Interviewer: The target is an F-box associated domain-containing protein from Brassica, possibly just one domain of it: MGEIICNPCTGKTISLPKLVKTTPAARRRRLADRFFGYDPVNNQYKVLCITQYLAQHATPNHYQIFTLGAKPKRWRFIDCDIPHTHLSDGLCIDGFVYYIARTDARMMCLMMRFDLNSEKFNI

The starting minibinder is: DEYEEELAEILKKIREKFKRLLKGGNSDEDSEEFINFVMKEFLKFIKKQDSKEEKIKLLEVMVKAINFIEEFFNGNKDSKKFPFTEENFLEFLK

This is the structural model for those sequences.
């Protein structure tokens, strides 16, 4: 059984399917964070989920996306070329989800932009 | 007018919380909590704006503000050099 969230655009609740497991359990991990947005190109609502792990030799972060109304009702894995740790809540503007993140290559925070249509991450 | 007044109130809240942080000593958890507070206050303000361009501009300002704050906590303990002040912060807005 999945999780329930509220669609901020309509105020209606949405049932999310269970996230796809990536590794055998047993290690502590941070709960996955979800970013809601609207893809105006395809007229679709989508949820990006970033799963972070707290291990010293960390399992890579995993990125999954769910399209509301899609069949089958499942999360899909997507790739990210830019390893990062999200720091803030997201804001969806015109088909892009923006949030603050930090990359392994930099000490400084930057703004990540996720394109809901192409499902790609950019700086 | 109302925009500038609300922004000034947010900056005042941030400054007051920062002053309390300095009095209690700067642990890594306290600085992280302060940064989260700043991000939340900025995001609330950004969501109220009608213009997409203004929202994006403010997001860029927020990133600069957070990096400025982190440089202060991680780098120099000499607060005289680059203190977090309303004047310095307004400089990043424009």
């Amino acid at each position: 059984m999945g999780e329930i969230i509220c669609n901020p655009c309509t105020g209606k609740t949405i049932s999310l399917p269970k996230l796809v497991k990536t590794t055998p359990a047993a290690r502590r991990r941070r709960l996955a964070d979800r970013f809601f947005g609207y893809d105006p190109v395809n007229n679709q609502y989508k949820v990006l989920c970033i799963t972070q792990y707290l291990a010293q030799h960390a399992t890579p972060n995993h990125y999954q996306i769910f399209t509301l109304g899609a069949k089958p009702k499942r999360w899909r894995f997507i790739d990210c070329d830019i390893p990062h740790t999200h720091l803030s809540d997201g804001l969806c503007i015109d088909g892009f989800v923006y949030y603050i993140a930090r990359t392994d290559a930099r000490m400084m925070c930057l703004m990540m932009r996720f394109d809901l249509n192409s499902e790609k991450f950019n700086i | 007018d109302e925009y500038e007044e609300e922004l000034a109130e947010i900056l005042k809240k941030i400054r007051e919380k920062f002053k309390r942080l300095l009095k209690g000593g700067n642990s890594d958890e306290d600085s992280e909590e302060f940064i989260n507070f700043v991000m939340k206050e900025f995001l609330k303000f950004i969501k109220k704006q009608d213009s997409k361009e203004e929202k994006i501009k403010l997001l860029e300002v927020m990133v600069k503000a957070i990096n400025f704050i982190e440089e202060f906590f991680n780098g120099n303990k000499d607060s005289k050099k680059f203190p977090f002040t309303e004047e310095n912060f307004l400089e990043f807005l424009k």

Designer: All structures and effects on binding here are computed predictions, not measurements.

Interviewer: What does Leu43→Met/Lys47→Asn do in the binder?

Designer: Predicted affinity is about the same, so the starting sequence remains the working design. On helix 2, methionine rests against target Asp89 as leucine does, while the shorter asparagine only grazes target Leu91.

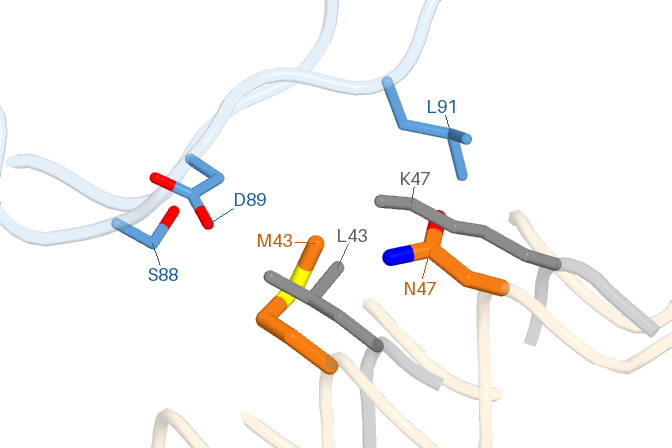
Leu43→Met/Lys47→Asn near target Asp89 and Leu91, with old side chains gray, new ones orange and target residues blue. The close-ups each come from a single predicted structure, whose polar contacts are dashed; the text goes by what most predictions agree on, which may be fewer bonds.

Interviewer: And Met39→Val/Val63→Asn/Glu70→Asn?

Designer: That is predicted to impair binding. Val39 keeps target Ile100 but loses Leu87 and Ser88. Polar Asn63 keeps only Met111 of the target's greasy Ile100, Leu110 and Met111 patch. Asn70 trades a salt bridge with target Arg102 for a hydrogen bond to the Cys109 backbone. The pose shifts too, making blame hard to assign.

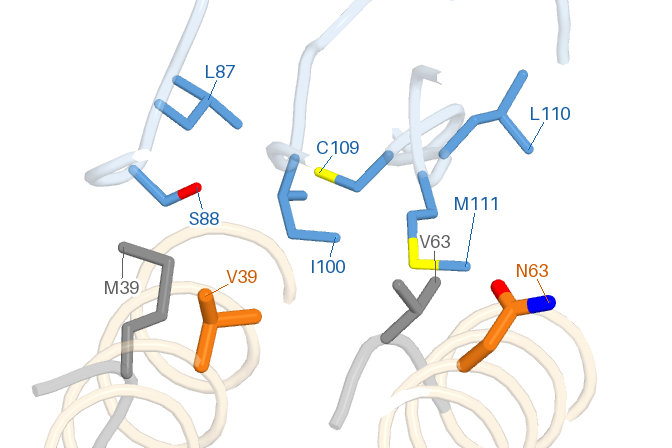
Met39→Val/Val63→Asn near target Leu87, Ile100 and Met111.

Interviewer: How about Asn36→Tyr/Met39→Ile/Glu70→Val?

Designer: Predicted binding hardly changes. Tyr36 gains contact with target Leu87, while Ile39 loses target Ile100. Val70 cannot pair with target Arg102, but binder Glu32 does so instead, perhaps compensating.

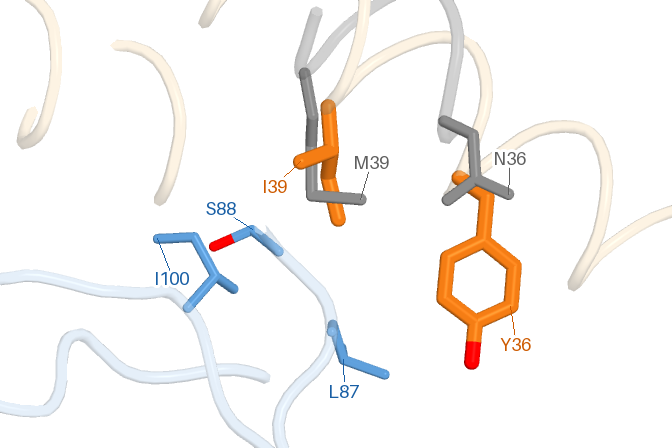
Met39→Ile/Asn36→Tyr near target Leu87, Ser88 and Ile100.

Interviewer: What happens with Val63→Leu/Asn74→Glu?

Designer: This candidate is expected to be a stronger binder and becomes the working design. On helix 3, the longer leucine reaches target Cys109 in place of Ile100 and retains Leu110 and Met111. Position 74 has no steady contact either way, so a better hydrophobic fit at 63 is the likelier cause, though it isn't tested alone.

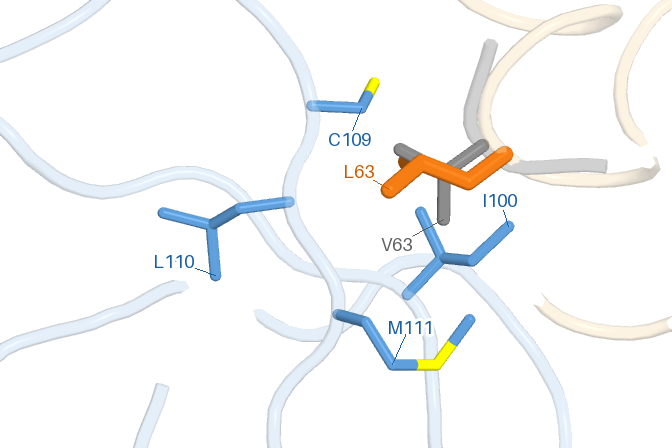
Val63→Leu near target Ile100, Cys109, Leu110 and Met111.

Interviewer: Next is Lys23→Arg/Asp28→Leu/Leu43→Lys.

Designer: Predicted affinity holds level. Positions 23 and 28 don't engage the target. Lys43 forms a salt bridge with target Asp89, hydrogen-bonds to the Gly90 backbone and touches Leu91. Binder Ile35 meanwhile takes over target Leu87 and Ile100 from Met39, so the changes may cancel.

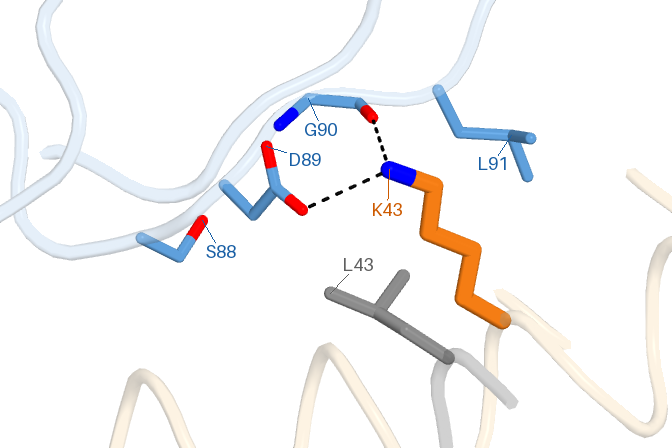
Leu43→Lys near target Asp89, Gly90 and Leu91.

Interviewer: What about Leu59→Glu/Asn67→Tyr?

Designer: It is predicted to diminish binding sharply, leaving no reliable placement. Leu59 normally lies against target Tyr98 and Met111, probably a poor setting for a charge. Asn67 hydrogen-bonds to the target's Cys109 backbone, which bulky tyrosine may not manage. Either could be responsible.

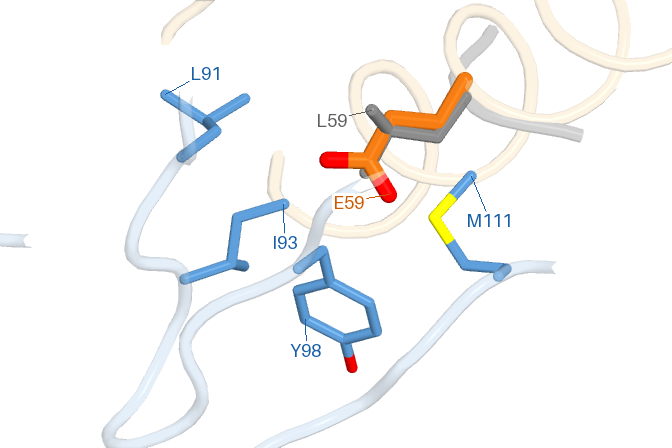
Leu59→Glu, laid onto the earlier design's pose, near target Tyr98 and Met111.

Interviewer: And Glu32→Asn/Lys52→Leu?

Designer: Predicted affinity is far lower. Leu52, on helix 3, touches target Ile93 but gives up lysine's salt bridge with target Asp94. Position 32 only goes from no steady contact to brushing target Arg102, so I suspect the lost charge pair.

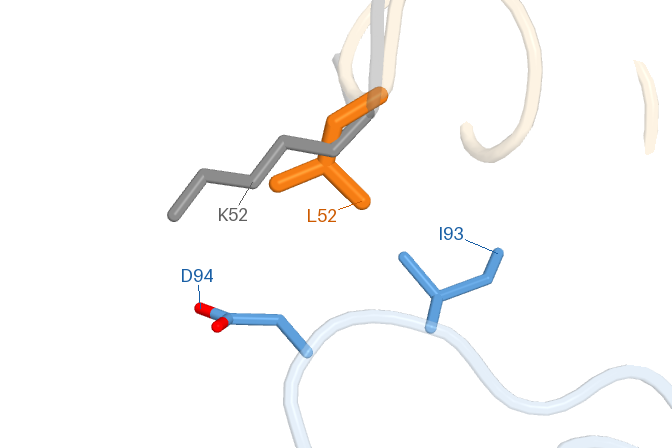
Lys52→Leu near target Ile93 and Asp94.

Interviewer: How does Leu59→Tyr/Met62→Trp/Glu70→Tyr fare?

Designer: We expect a much weaker binder, with no trustworthy pose. Leu59 and Met62 normally sit against the target's strands, at Tyr98, Met111 and Ile100, where large rings may not fit. Tyrosine also removes the charge facing target Arg102.

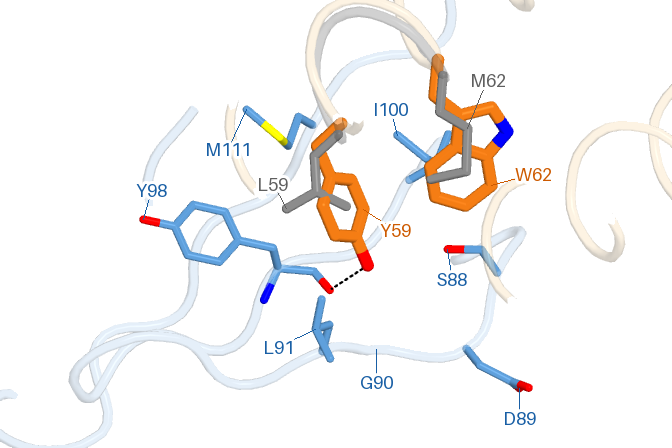
Leu59→Tyr/Met62→Trp near target Tyr98, Ile100 and Met111.

Interviewer: What of Leu63→Ala/Glu70→Tyr?

Designer: The pair is predicted to impair binding severely. Alanine scarcely reaches target Ile100 and Met111, probably leaving the patch underfilled. Tyr70 touches target Cys109 and hydrogen-bonds to Arg102, but the salt bridge is gone.

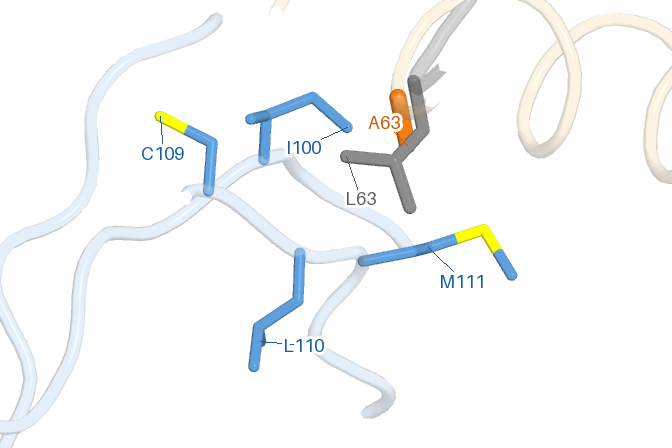
Leu63→Ala near target Cys109, Leu110 and Met111.

Interviewer: And Glu32→Asn/Met39→Ala/Ile56→Tyr?

Designer: These are predicted to boost binding, and all carry into the working design. Where Ile56 only skims target Ile93 and Tyr98, tyrosine lies against both and hydrogen-bonds to Tyr98. Ala39 gives up most of methionine's contact, but binder Asn32, Ile35 and Asn36 now meet target Leu87, Asn36 through a backbone hydrogen bond, and binder Ile66 reaches target Ile100. The smaller residue may let its neighbors settle closer, though no replacement can claim sole credit.

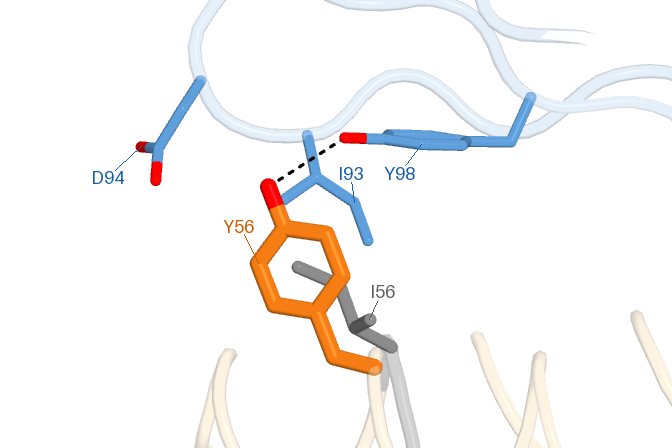
Ile56→Tyr near target Ile93, Asp94 and Tyr98.

Interviewer: What does Glu54→Asp/Phe73→Tyr/Lys94→Asn do?

Designer: Predicted binding is essentially unchanged. None of these binder positions steadily touches the target, before or after.

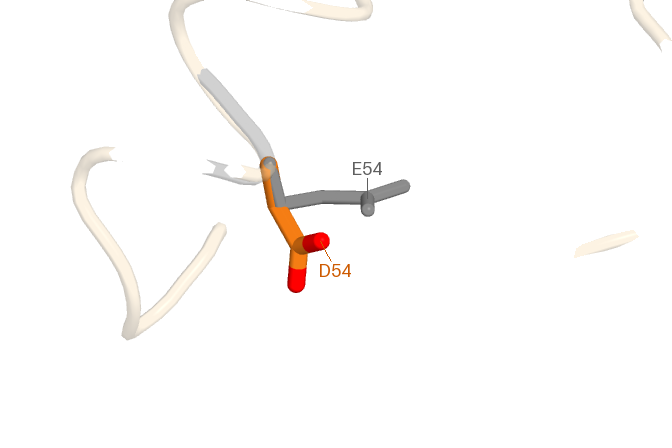
Glu54→Asp, with no target residue close enough to draw.

Interviewer: How about Glu9→Lys/Leu43→Lys/Glu70→Ala?

Designer: Predicted affinity drops steeply. Position 9 makes no steady contact. Lys43 keeps target Leu91 and bonds to the Gly90 backbone, but loses leucine's contact with Asp89 and forms no salt bridge this time. Binder Lys40 loses its bridge to target Asp89, binder Asn36 its hydrogen bond to target Leu87, and position 70 its bridge to target Arg102. The losses may add up.

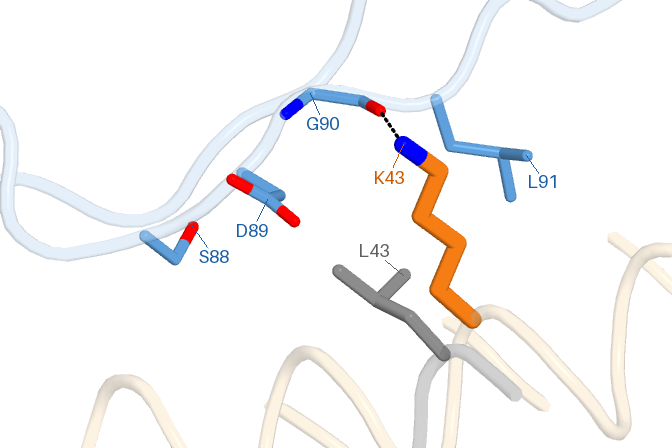
Leu43→Lys near target Asp89, Gly90 and Leu91.

Interviewer: And Lys47→Asn/Glu70→Ala?

Designer: This should bind about as well as the working design, by prediction. Asn47 maintains the contact with target Leu91. Ala70 loses the bridge to target Arg102, but binder Asn32 hydrogen-bonds to that arginine, so the bridge seems dispensable here.

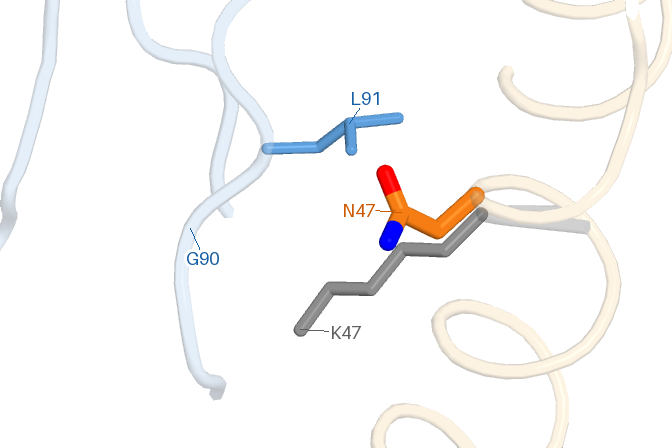
Lys47→Asn near target Gly90 and Leu91.

Interviewer: What happens with Asn36→Lys/Leu43→Lys?

Designer: The candidate is expected to be a weaker binder. Lys36 forfeits the hydrogen bond to the target's Leu87 backbone. Lys43 again reaches target Gly90 and Leu91 without pairing with Asp89, and binder Leu59 slips from target Leu91 to Ile93. Lys43 is tolerated in an earlier candidate, so its effect probably depends on its surroundings.

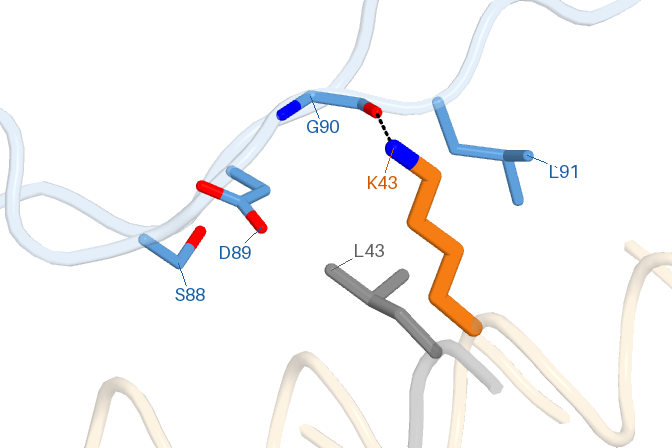
Leu43→Lys near target Asp89, Gly90 and Leu91.

Interviewer: And Glu9→Lys/Phe73→Tyr?

Designer: Predicted affinity stays put. Neither position engages the target, although binder Ile35 gains contact with target Cys109. This suggests Lys9 alone doesn't explain the earlier steep drop.

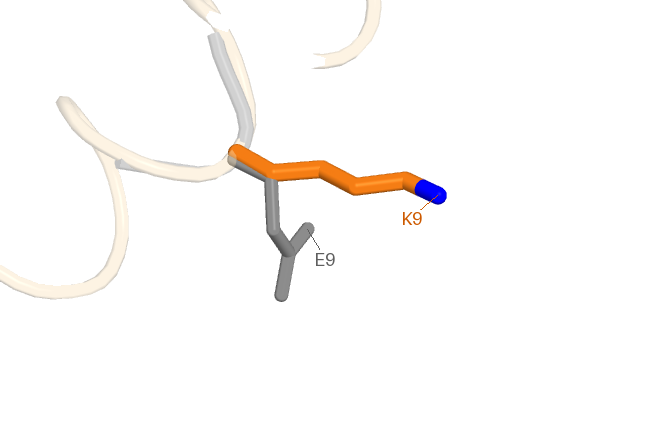
Glu9→Lys, with no target residue close enough to draw.

Interviewer: What about Lys12→Gln/Phe72→Ser/Phe73→Tyr?

Designer: No real change in binding is predicted. These positions on helices 1 and 3 also lack steady target contacts, and binder Ile35 again picks up target Cys109.

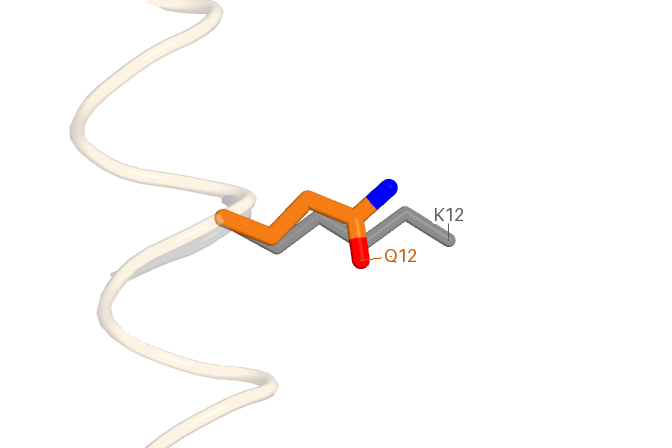
Lys12→Gln, with no target residue close enough to draw.

Interviewer: How does Ser31→Arg/Leu59→Val/Met62→Tyr do?

Designer: It is predicted to diminish binding greatly, and its placement is uncertain. Ser31 has no steady contact to lose. Valine may be too short to span target Leu91, Tyr98 and Met111 as Leu59 does, and tyrosine may crowd target Ile100 where flexible Met62 fits.

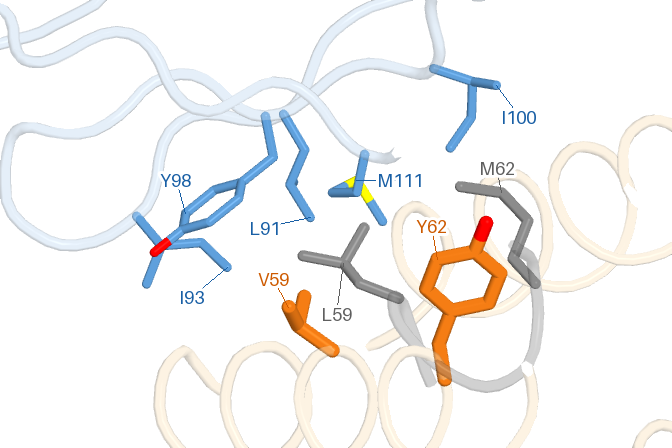
Leu59→Val/Met62→Tyr near target Leu91, Tyr98, Ile100 and Met111.

Interviewer: And Ile35→Val/Lys47→Leu/Ile66→Trp?

Designer: A far weaker binder is expected, again without a dependable pose. The original residues touch target Leu87, Leu91, and Ile100 with Cys109, respectively. Tryptophan may be too large for the Ile66 site, but the other replacements could contribute.

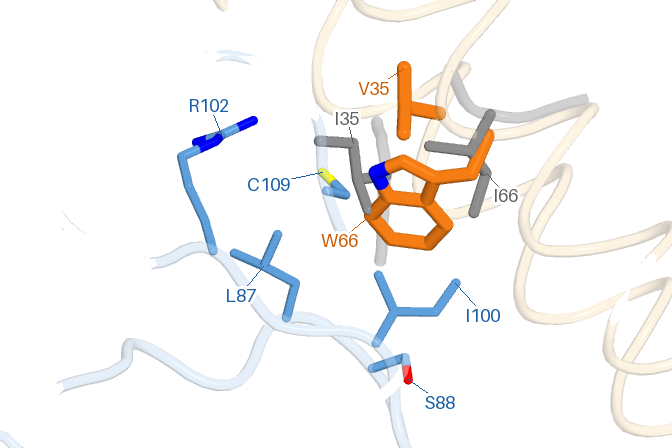
Ile66→Trp/Ile35→Val near target Leu87, Ile100 and Cys109.

Interviewer: Which design comes out best?

Designer: The working design, with Glu32→Asn/Met39→Ala/Ile56→Tyr/Val63→Leu/Asn74→Glu. It is predicted to bind more strongly than the start, through a confidently modelled interface: DEYEEELAEILKKIREKFKRLLKGGNSDEDSNEFINFVAKEFLKFIKKQDSKEEKYKLLEVMLKAINFIEEFFEGNKDSKKFPFTEENFLEFLK

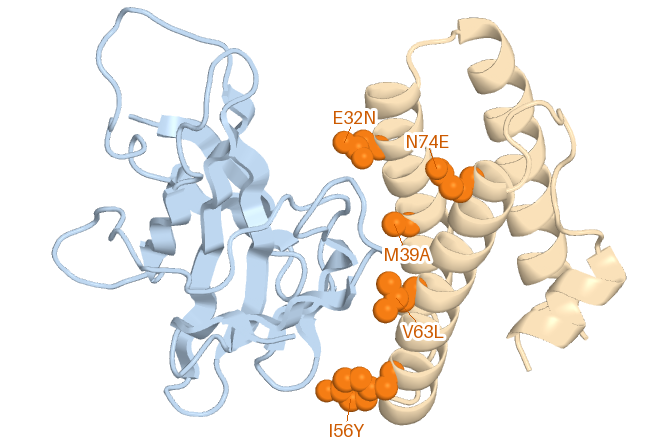
The whole final complex, with the target pale blue, the binder pale orange and side chains that differ from the start as orange spheres.

Interviewer: What does this target want from a binder?

Designer: The predictions favor medium-sized hydrophobic side chains on helix 3. Binder Leu59, Met62, Leu63 and Ile66 cover the target's Leu91, Tyr98, Ile100 and Cys109 to Met111, with Tyr56 against target Ile93 and Tyr98. On helix 2, binder Ile35 meets target Leu87, and Leu43, Ile46 and Lys47 meet target Leu91, while position 39 can be small.

They also favor polar partners around that core: binder Lys52 for target Asp94, Lys40 for target Asp89, and Asn36 and Asn67 for the target's Leu87 and Cys109 backbones. Binder Glu70 appears replaceable when another residue engages target Arg102.

Since replacements come in groups, the warnings are inferences. The predictions disfavor charge or a different size at binder position 59, large rings at 62, 66 or 67, small or polar residues at 63, losing Lys52, and adding Lys43 when neighboring polar contacts are lost.